Editing a minibinder against a DUF3299 domain-containing protein

The target is a DUF3299 domain-containing protein from Flavobacteriales: MRKILFSLLVICFAQGAFAQKQLVWQLLGMTTYQTDPGDSGELNYSPQFPAVLETQFEGEEVVISGYLIPIDLEAGKYALSKNPFTSCFFCGNAGPETVMELHFSENPGRFATDEYLMIKGTLQLNRNGSGLFFVLRNAEIHG

The starting binder is: QKEFLKKQYVLMKRKEKEMKKKKSVSKFALLMVKDYLRYLEKLLKKYDDDDDDDDDIIYIARPSPAFFQIFKKLIFR

A model of the two together, with the target as the first chain:
Amino acid sequence: MRKILFSLLVICFAQGAFAQKQLVWQLLGMTTYQTDPGDSGELNYSPQFPAVLETQFEGEEVVISGYLIPIDLEAGKYALSKNPFTSCFFCGNAGPETVMELHFSENPGRFATDEYLMIKGTLQLNRNGSGLFFVLRNAEIHG
Amino acid sequence: QKEFLKKQYVLMKRKEKEMKKKKSVSKFALLMVKDYLRYLEKLLKKYDDDDDDDDDIIYIARPSPAFFQIFKKLIFR
């Protein structure tokens, strides 16, 4: 057996550890936005993300906790909310910075609305107004 | 502005009917749309009633209008 092949295998084992970054709603909440007229008379919202979100979190694997909101189970549409959905009717100041899209890597199954979950995924920031400001791609329930 | 609100109401009312037909749409997504429709109805009534009702608006717990406009992009995309 060649000693060179053994050394290459050892090096490969050392490369698998990546630190996960804790994402918090307080950081997402630093996002501001401008309102622009849309094509069909709708208002568009153009987000301005904090620099640390863009430089340290965008494209990284993150973990964040929040309240699950199923939208359309067959279409696989889910959101994660900073606030419980059932009590959000009493918070008149909830804005678009308090919710994100979840794109699960596998169907998560059935969950109760407002179940508080820790979600792991890759953070994507949407700048063009075509959807929500924040997206977790390849999302999975963590823990 | 009244014409924009009327167009939004018609669109959202049609979307509500479509959502009611789908078993996979969650109860809470439908409640969000119903609450937004109620909000639009009150705004449209204000334009029809000569603006005397502003001080008597029943408290309606809801996220901001910006939240509804952004969140509906997830519902209808």
């Amino acid at each position: 057996m060649r000693k060179i092949l053994f050394s290459l295998l050892v090096i490969c084992f050392a490369q698998g550890a990546f630190a996960q970054k804790q994402l918090v709603w307080q950081l997402l909440g630093m996002t501001t936005y401008q309102t622009d007229p849309g094509d069909s008379g709708e208002l568009n919202y153009s987000p301005q993300f904090p620099a640390v979100l863009e430089t340290q979190f965008e494209g990284e694997e993150v973990v964040i906790s929040g309240y699950l909101i199923p939208i359309d189970l067959e279409a696989g549409k889910y959101a994660l909310s900073k606030n419980p959905f059932t009590s959000c009717f009493f918070c008149g100041n909830a804005g678009p910075e308090t919710v994100m899209e979840l794109h699960f890597s596998e169907n998560p199954g059935r969950f109760a609305t407002d179940e508080y979950l820790m979600i792991k995924g890759t953070l994507q920031l949407n700048r063009n107004g075509s959807g929500l400001f924040f997206v977790l791609r390849n999302a999975e329930i963590h823990g | 502005q009244k014409e924009f609100l009327k167009k939004q109401y018609v669109l959202m009312k049609r979307k509500e009917k479509e959502m009611k037909k789908k078993k996979s749409v969650s109860k809470f997504a439908l409640l969000m749309v119903k609450d937004y429709l109620r909000y639009l109805e009150k705004l449209l009534k204000k334009y029809d009633d000569d603006d005397d009702d502003d001080d008597d608006i029943i408290y309606i717990a809801r996220p901001s209008p910006a939240f509804f406009q952004i969140f509906k992009k997830l519902i209808f995309r």

Every structure and outcome here is computed, and none is measured.

1. The binder's Met32 rests on target Phe85, Lys42 has no lasting contact, and Arg62 grazes target Phe90 and Gly92. With isoleucine in place of Met32, arginine in place of Lys42 and tyrosine in place of Arg62, would predicted binding strengthen? Prediction: No, it would weaken. No reliable pose emerges, so contacts cannot explain the loss.

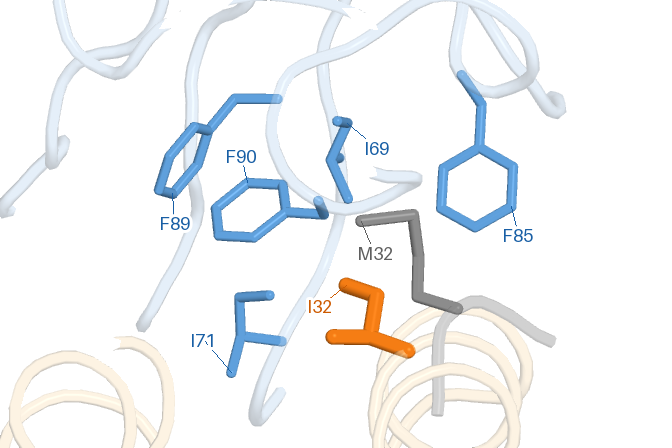
Isoleucine in place of Met32 near target Phe85, Phe89 and Phe90, with the old side chain gray, the new orange and target residues blue. Only one of the repeated predictions is pictured each time, with dashes for its possible hydrogen bonds; a bond that most other predictions lack is treated as absent in the text.

2. Val25, in a binder loop, brushes target Ile71 and Asp72. Could methionine in its place boost modelled binding? Prediction: Yes, it likely does, and this becomes the running best. Met25 lies against target Asp72, probably because its longer, flexible side chain reaches farther.

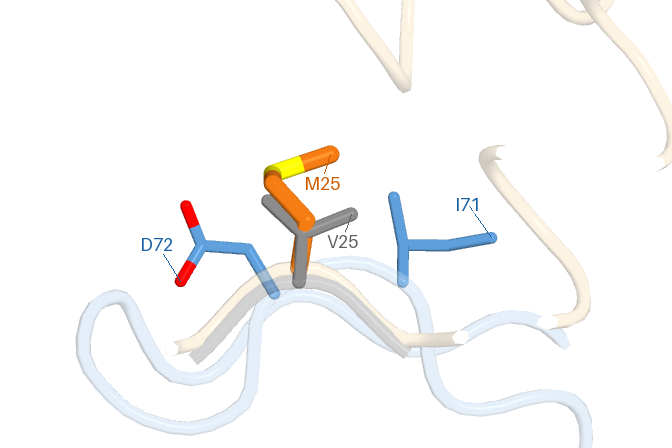
Methionine in place of Val25, beside target Ile71 and Asp72.

3. The binder's Asp35 has no regular partner, Pro63 skims target Cys91, and Ile70 meets target Tyr45, Pro96, Leu132 and Phe133. Are glutamate, arginine and asparagine in their respective places deleterious to computed binding? Prediction: Yes, deleterious. The pose becomes uncertain, and no single edit can be blamed.

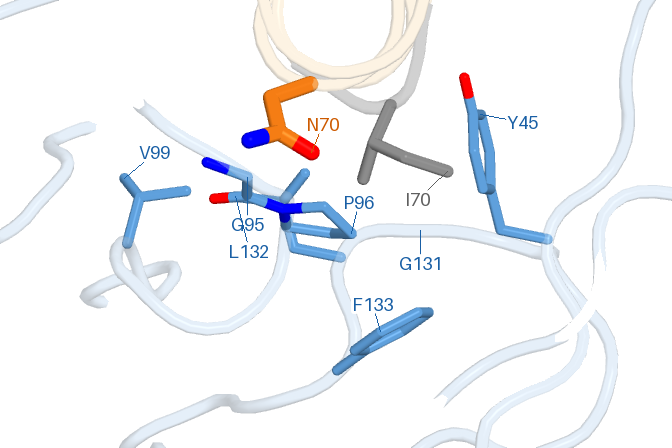
Asparagine in place of Ile70, with target Tyr45, Pro96, Leu132 and Phe133.

4. The binder's Gln8 grazes target Glu42; in its fourth helix, Phe67 covers target Gly95 and Val99, and Phe71 meets target Ile71, Ala79, Val99 and Leu132. Do lysine in place of Gln8, tyrosine in place of Phe67 and valine in place of Phe71 leave predicted affinity intact? Prediction: No, it drops. In a shifted pose, Lys8 forms a salt bridge with target Glu42 and Tyr67 finds target Phe89, but Val71 loses contact. Valine may be too short for this hydrophobic patch.

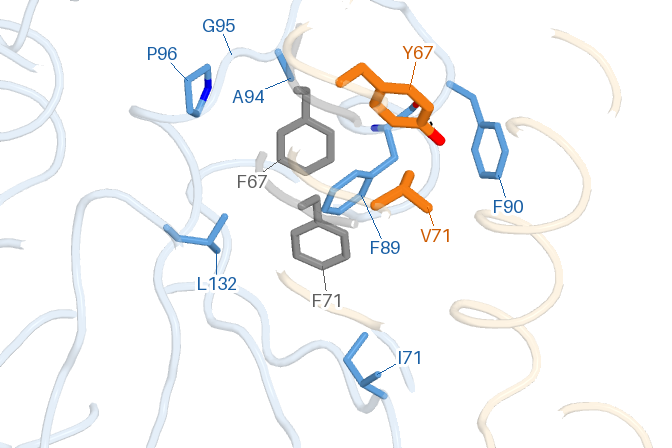
Tyrosine in place of Phe67 and valine in place of Phe71, with target Ile71, Phe89 and Leu132.

5. The binder's Lys22 pairs with target Asp72, Phe28 rests on target Phe85, Thr86 and Thr113, and Ala61 brushes target Cys91 and Gly92. With arginine, valine and glycine in their respective places, where does modelled binding stand? Prediction: Behind the running best. No dependable pose results; losing the broad ring at position 28 may contribute.

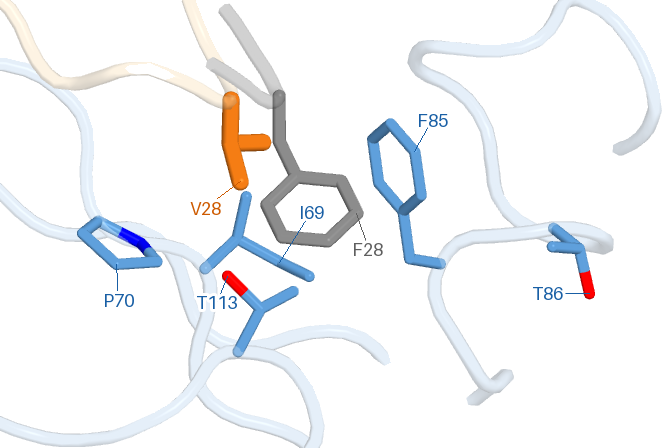
Valine in place of Phe28, with target Phe85, Thr86 and Thr113.

6. The binder's Phe4 lies on target Gly41 and Glu42, Leu11 lacks a steady partner, and Ser64 hydrogen-bonds to the target backbone at Cys91 and Ala94. With tyrosine, phenylalanine and glutamate in their respective places, would predicted binding strengthen? Prediction: No, it would weaken. Tyr4 moves to target Ser40, neither Phe11 nor Glu64 engages, and binder Phe71 loses some packing. The lost hydrogen bonds may have helped seat the fourth helix.

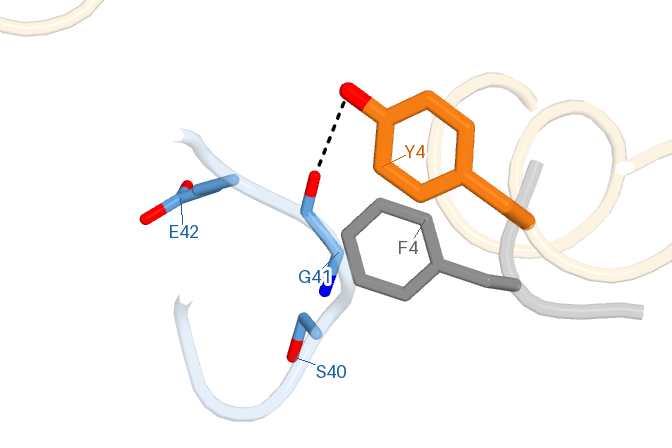
Tyrosine in place of Phe4, with target Ser40, Gly41 and Glu42.

7. The binder's Ser64 bonds to the target backbone, Lys72 pairs with target Glu42, and Ile75 touches target Ile71. Could proline in place of Ser64 and leucine in place of both Lys72 and Ile75 boost computed binding? Prediction: No, binding likely falls sharply. The pose is unresolved, but proline cannot donate hydrogen bonds and leucine cannot keep a salt bridge, and either could matter.

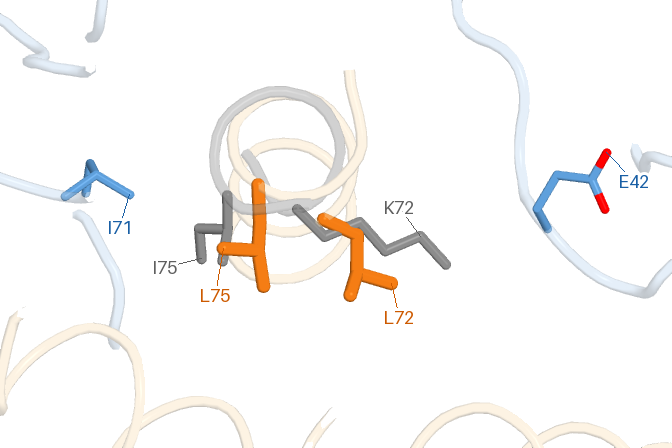
Leucine in place of Ile75 and Lys72, with target Ile71 and Glu42.

8. Gln8, in the binder's first helix, only grazes target Glu42. Is valine in its place deleterious to predicted binding? Prediction: Yes, severely. No reliable pose remains. So faint a contact hardly explains this, though valine's poor fit to helices might.

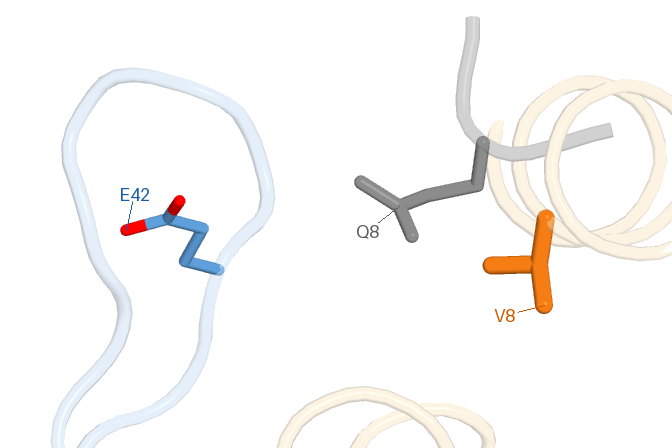
Valine in place of Gln8, near target Glu42.

9. The binder's Lys73 hydrogen-bonds to target Asn44 and the Gly129 backbone, and lies against target Gly131. Does glutamine in its place leave modelled affinity intact? Prediction: No, it drops. The pose becomes uncertain, suggesting that lysine's reach and charged tip suit these hydrogen-bond acceptors.

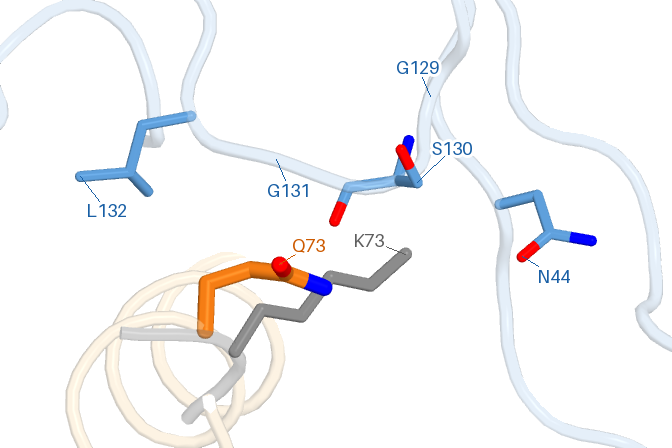
Glutamine in place of Lys73, with target Asn44, Gly129 and Gly131.

10. The binder's Lys22 pairs with target Asp72, Pro63 skims target Cys91, and Lys73 links target Asn44 and Gly129. With arginine in place of Lys22 and isoleucine in place of both Pro63 and Lys73, where does predicted binding stand? Prediction: Behind the running best. Arg22 keeps the salt bridge and Ile63 reaches target Phe90. Ile73 still touches target Gly131 but loses the hydrogen bonds, a plausible cost given variant 9.

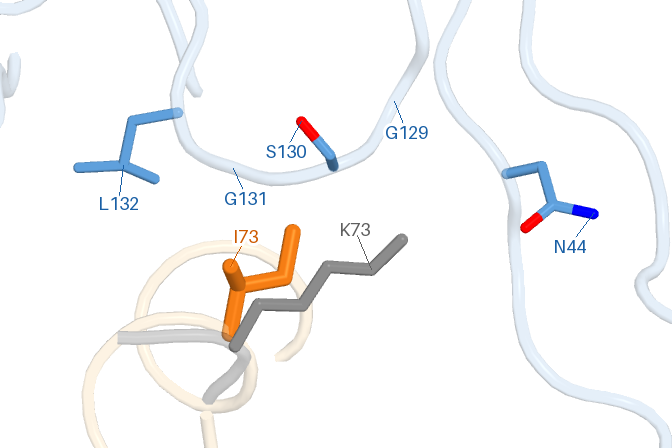
Isoleucine in place of Lys73, with target Asn44, Gly129 and Gly131.

11. The binder's Phe28 sits by target Phe85, Ile70 by target Tyr45 and Leu132, and Leu74 by target Ile71 and Glu101. With tyrosine in place of Phe28, asparagine in place of Ile70 and phenylalanine in place of Leu74, would computed binding strengthen? Prediction: Yes, and all three edits carry forward. Tyr28 adds target Pro70, Asn70 hydrogen-bonds to the target's Gly131 backbone, and Phe74 spreads over target Lys77, Tyr78, Glu101 and Leu132. Broader aromatic packing and the new bond may both help, though their shares are unknown.

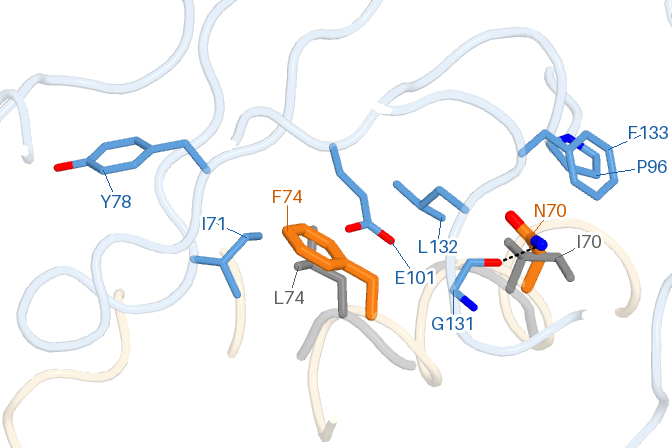
Phenylalanine in place of Leu74 and asparagine in place of Ile70, with target Tyr78, Glu101, Gly131 and Leu132.

12. The binder's Arg62 grazes target Phe90, Phe67 nestles among target Phe89, Gly95, Pro96 and Val99, and Gln69 leans on target Tyr45. Could tyrosine, methionine and asparagine in their respective places boost predicted binding? Prediction: No, they likely reduce it. Asn69 hydrogen-bonds to target Glu42 and Asn44, but Tyr62 finds no partner and Met67 only brushes target Leu43. Lost aromatic packing may outweigh the polar gains.

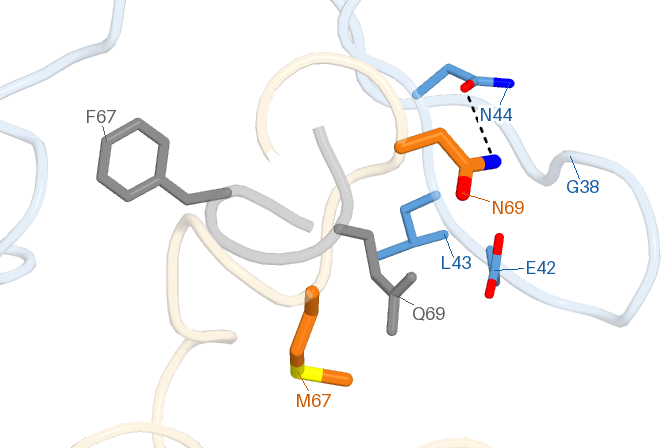
Methionine in place of Phe67 and asparagine in place of Gln69 near target Glu42, Leu43 and Asn44, with the old binder overlaid on the new pose.

13. The binder's Phe4 covers target Gly41, Glu42 and Leu43, Lys7 has no lasting contact, and Phe76 skims target Lys77. Are lysine, arginine and leucine in their respective places deleterious to modelled binding? Prediction: Yes, strongly. No trustworthy pose emerges, perhaps because the first helix loses its aromatic foothold.

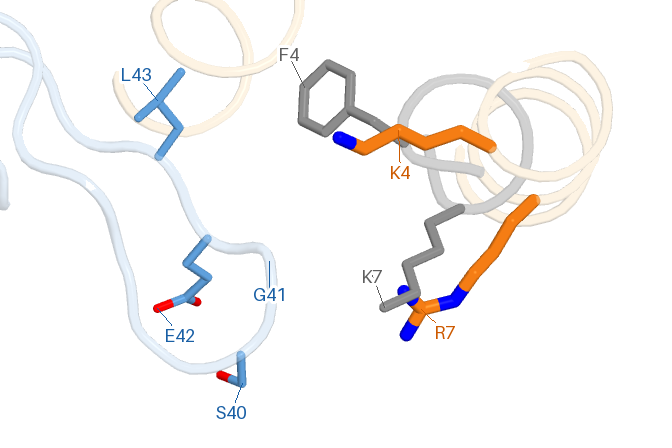
Lysine in place of Phe4 and arginine in place of Lys7, with target Gly41, Glu42 and Leu43.

14. The binder's Pro63 brushes target Phe90, Asn70 bonds to target Gly131, and Phe74 fits against target Tyr78, Glu101 and Leu132. Do tryptophan, isoleucine and tyrosine in their respective places leave predicted affinity intact? Prediction: No, it drops steeply. With the pose unresolved, loop crowding, the lost hydrogen bond and a buried hydroxyl are all possible causes.

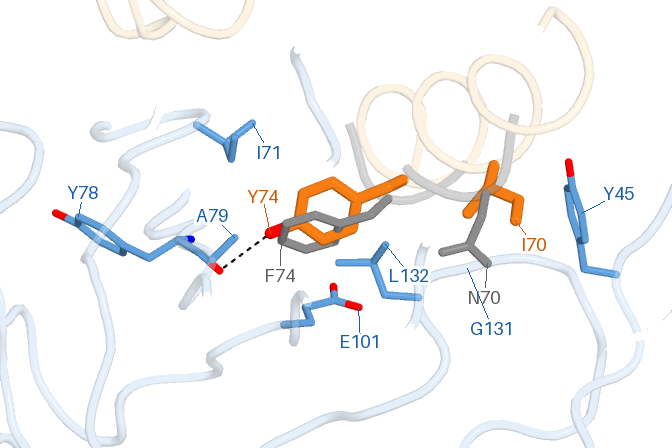
Tyrosine in place of Phe74 and isoleucine in place of Asn70, with target Tyr45, Tyr78 and Gly131.

15. The binder's Ser26 hydrogen-bonds to the target backbone at Pro70 and Ile71, while its Pro63 and Ser64 now just graze target Phe90. With threonine in place of Ser26, arginine in place of Pro63 and asparagine in place of Ser64, where does computed binding stand? Prediction: Far ahead of the running best, which it replaces. Thr26 keeps serine's bonds and adds packing against target Leu73. Arg63 bonds to the target's Phe90 backbone, and Asn64 to target Tyr33 and the Ala94 backbone. Together the edits probably secure both binder loops.

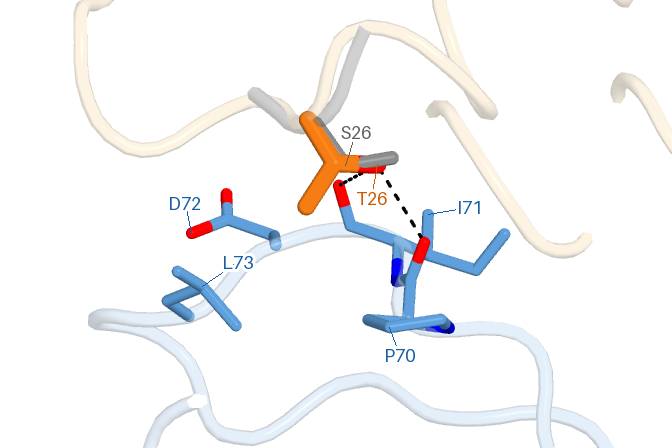
Threonine in place of Ser26, with target Pro70, Ile71 and Leu73.

16. Arg62, in the binder's third helix, lightly touches target Cys91 and Gly92. With tyrosine in its place, would predicted binding strengthen? Prediction: No, it would weaken greatly. Tyr62 merely skims target Phe90. Binder Phe67 and Phe68 gain packing there, but Ala66 loses target Tyr33 and Gln69 its bond to target Glu42, so the harm may be indirect.

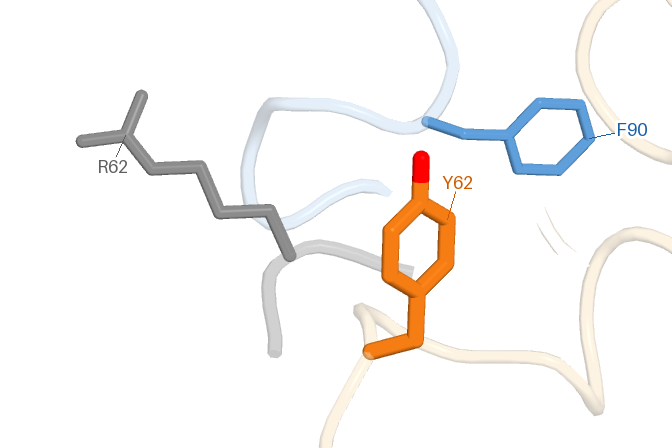
Tyrosine in place of Arg62 near target Phe90, with the old binder overlaid on the new pose.

17. The binder's Asp35 grazes target Phe89, Ala66 tucks against target Tyr33, Tyr45 and Pro96, and Arg77 bonds to target Lys77, Glu101 and Ser130. Could glutamate, leucine and glutamine in their respective places boost modelled binding? Prediction: No, they likely reduce it sharply. The pose shifts, Glu35 and Leu66 lack partners, and Gln77 keeps only the backbone bond to target Lys77. Crowding at position 66 and the lost salt bridge to target Glu101 are plausible causes.

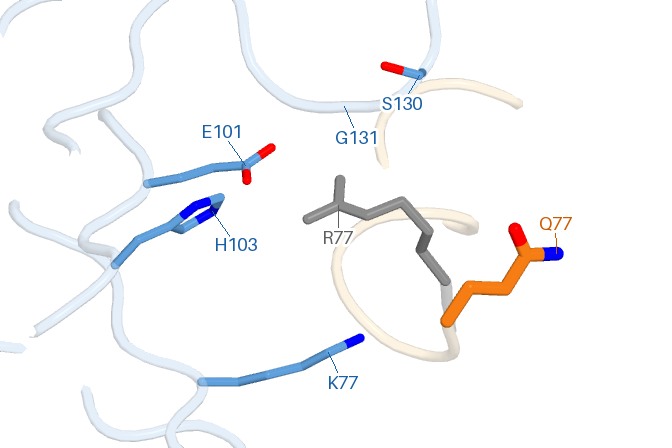
Glutamine in place of Arg77, with target Lys77, Glu101 and Ser130.

18. The binder's Tyr28 rests on target Pro70, Phe85 and Thr113, Met32 meets target Phe89, and Pro65 brushes target Tyr45. Are glutamate, isoleucine and alanine in their respective places deleterious to predicted binding? Prediction: Yes, severely. Glu28 hydrogen-bonds to target Thr113 and Ile32 meets target Phe85 and Phe90, but Ala65 disengages and bonds to target Tyr33 and Glu42 disappear. A charge may suit the largely nonpolar patch by position 28 poorly.

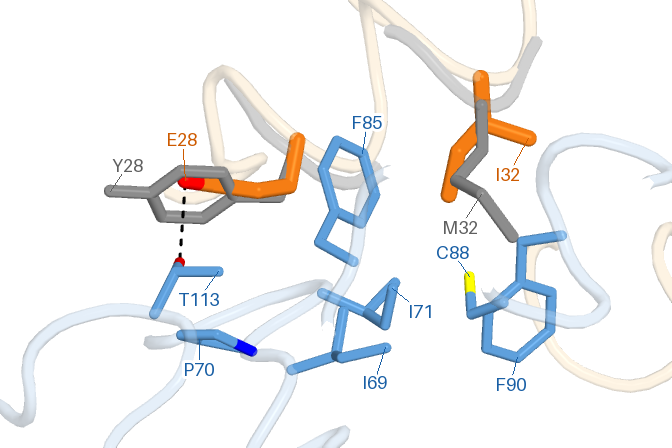
Glutamate in place of Tyr28 and isoleucine in place of Met32, with target Phe85, Phe90 and Thr113.

19. The binder's Lys15 has no regular partner, Leu31 touches target Phe85 and Phe89, and Ala66 sits against target Tyr33, Tyr45 and Pro96. Do phenylalanine, methionine and leucine in their respective places leave computed affinity intact? Prediction: No, it drops greatly. Met31 retains only target Phe85, and neither Phe15 nor Leu66 engages. The pose shifts as in variant 17, again suggesting that leucine is too large at position 66.

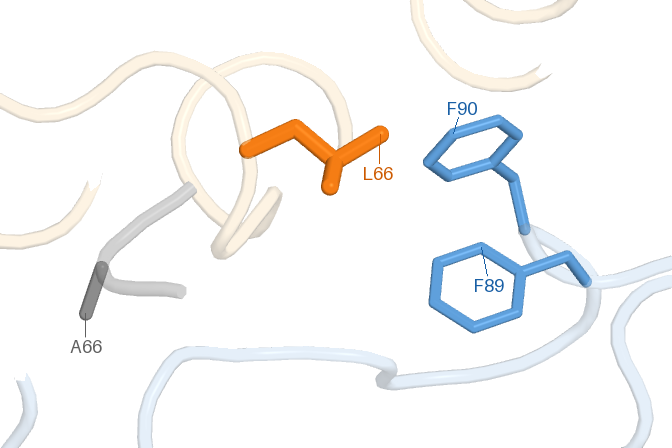
Leucine in place of Ala66, with target Phe89 and Phe90 and the old binder overlaid on the new pose.

The overall best is variant 15, which also carries the edits of variants 2 and 11 and is predicted to bind far better than the start: QKEFLKKQYVLMKRKEKEMKKKKSMTKYALLMVKDYLRYLEKLLKKYDDDDDDDDDIIYIARRNPAFFQNFKKFIFR

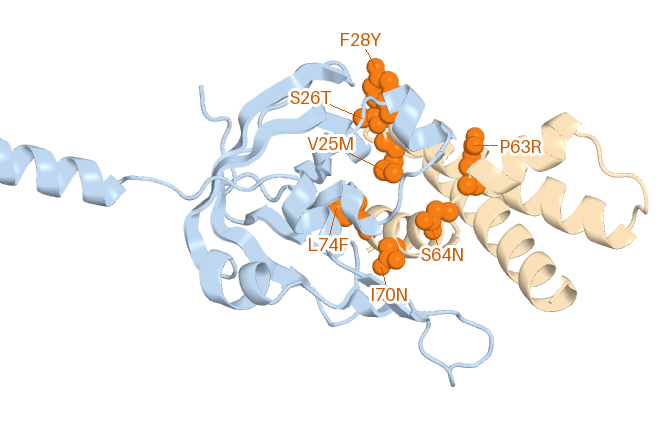
The whole final complex, with the target pale blue, the binder pale orange and side chains that differ from the start as orange spheres.

The predictions favor a fourth binder helix that lays aromatic rings on the target's hydrophobic surface: Phe67, Phe71 and Phe74 around target Ile71, Val99 and Leu132, with a small Ala66 against target Tyr33 and Tyr45. Elsewhere they favor the binder's Tyr28, Leu31 and Met32 over target Phe85 and Phe89, Met25 beside target Asp72, and Phe4 on target Gly41 and Glu42.

Around this packing, they favor binder side chains that hydrogen-bond to the target's backbone, namely Thr26, Arg63, Asn64 and Lys73. The binder's Lys22, Lys72 and Arg77 supply positive partners for target Asp72, Glu42 and Glu101, respectively.

Single edits argue against valine at binder position 8, tyrosine at 62 and glutamine at 73, and the first two show that even faint contacts mark sensitive positions. Combined edits argue, less certainly, against enlarging Ala66, removing the interface's aromatic rings or salt bridges, and placing glutamate at binder position 28 or 64.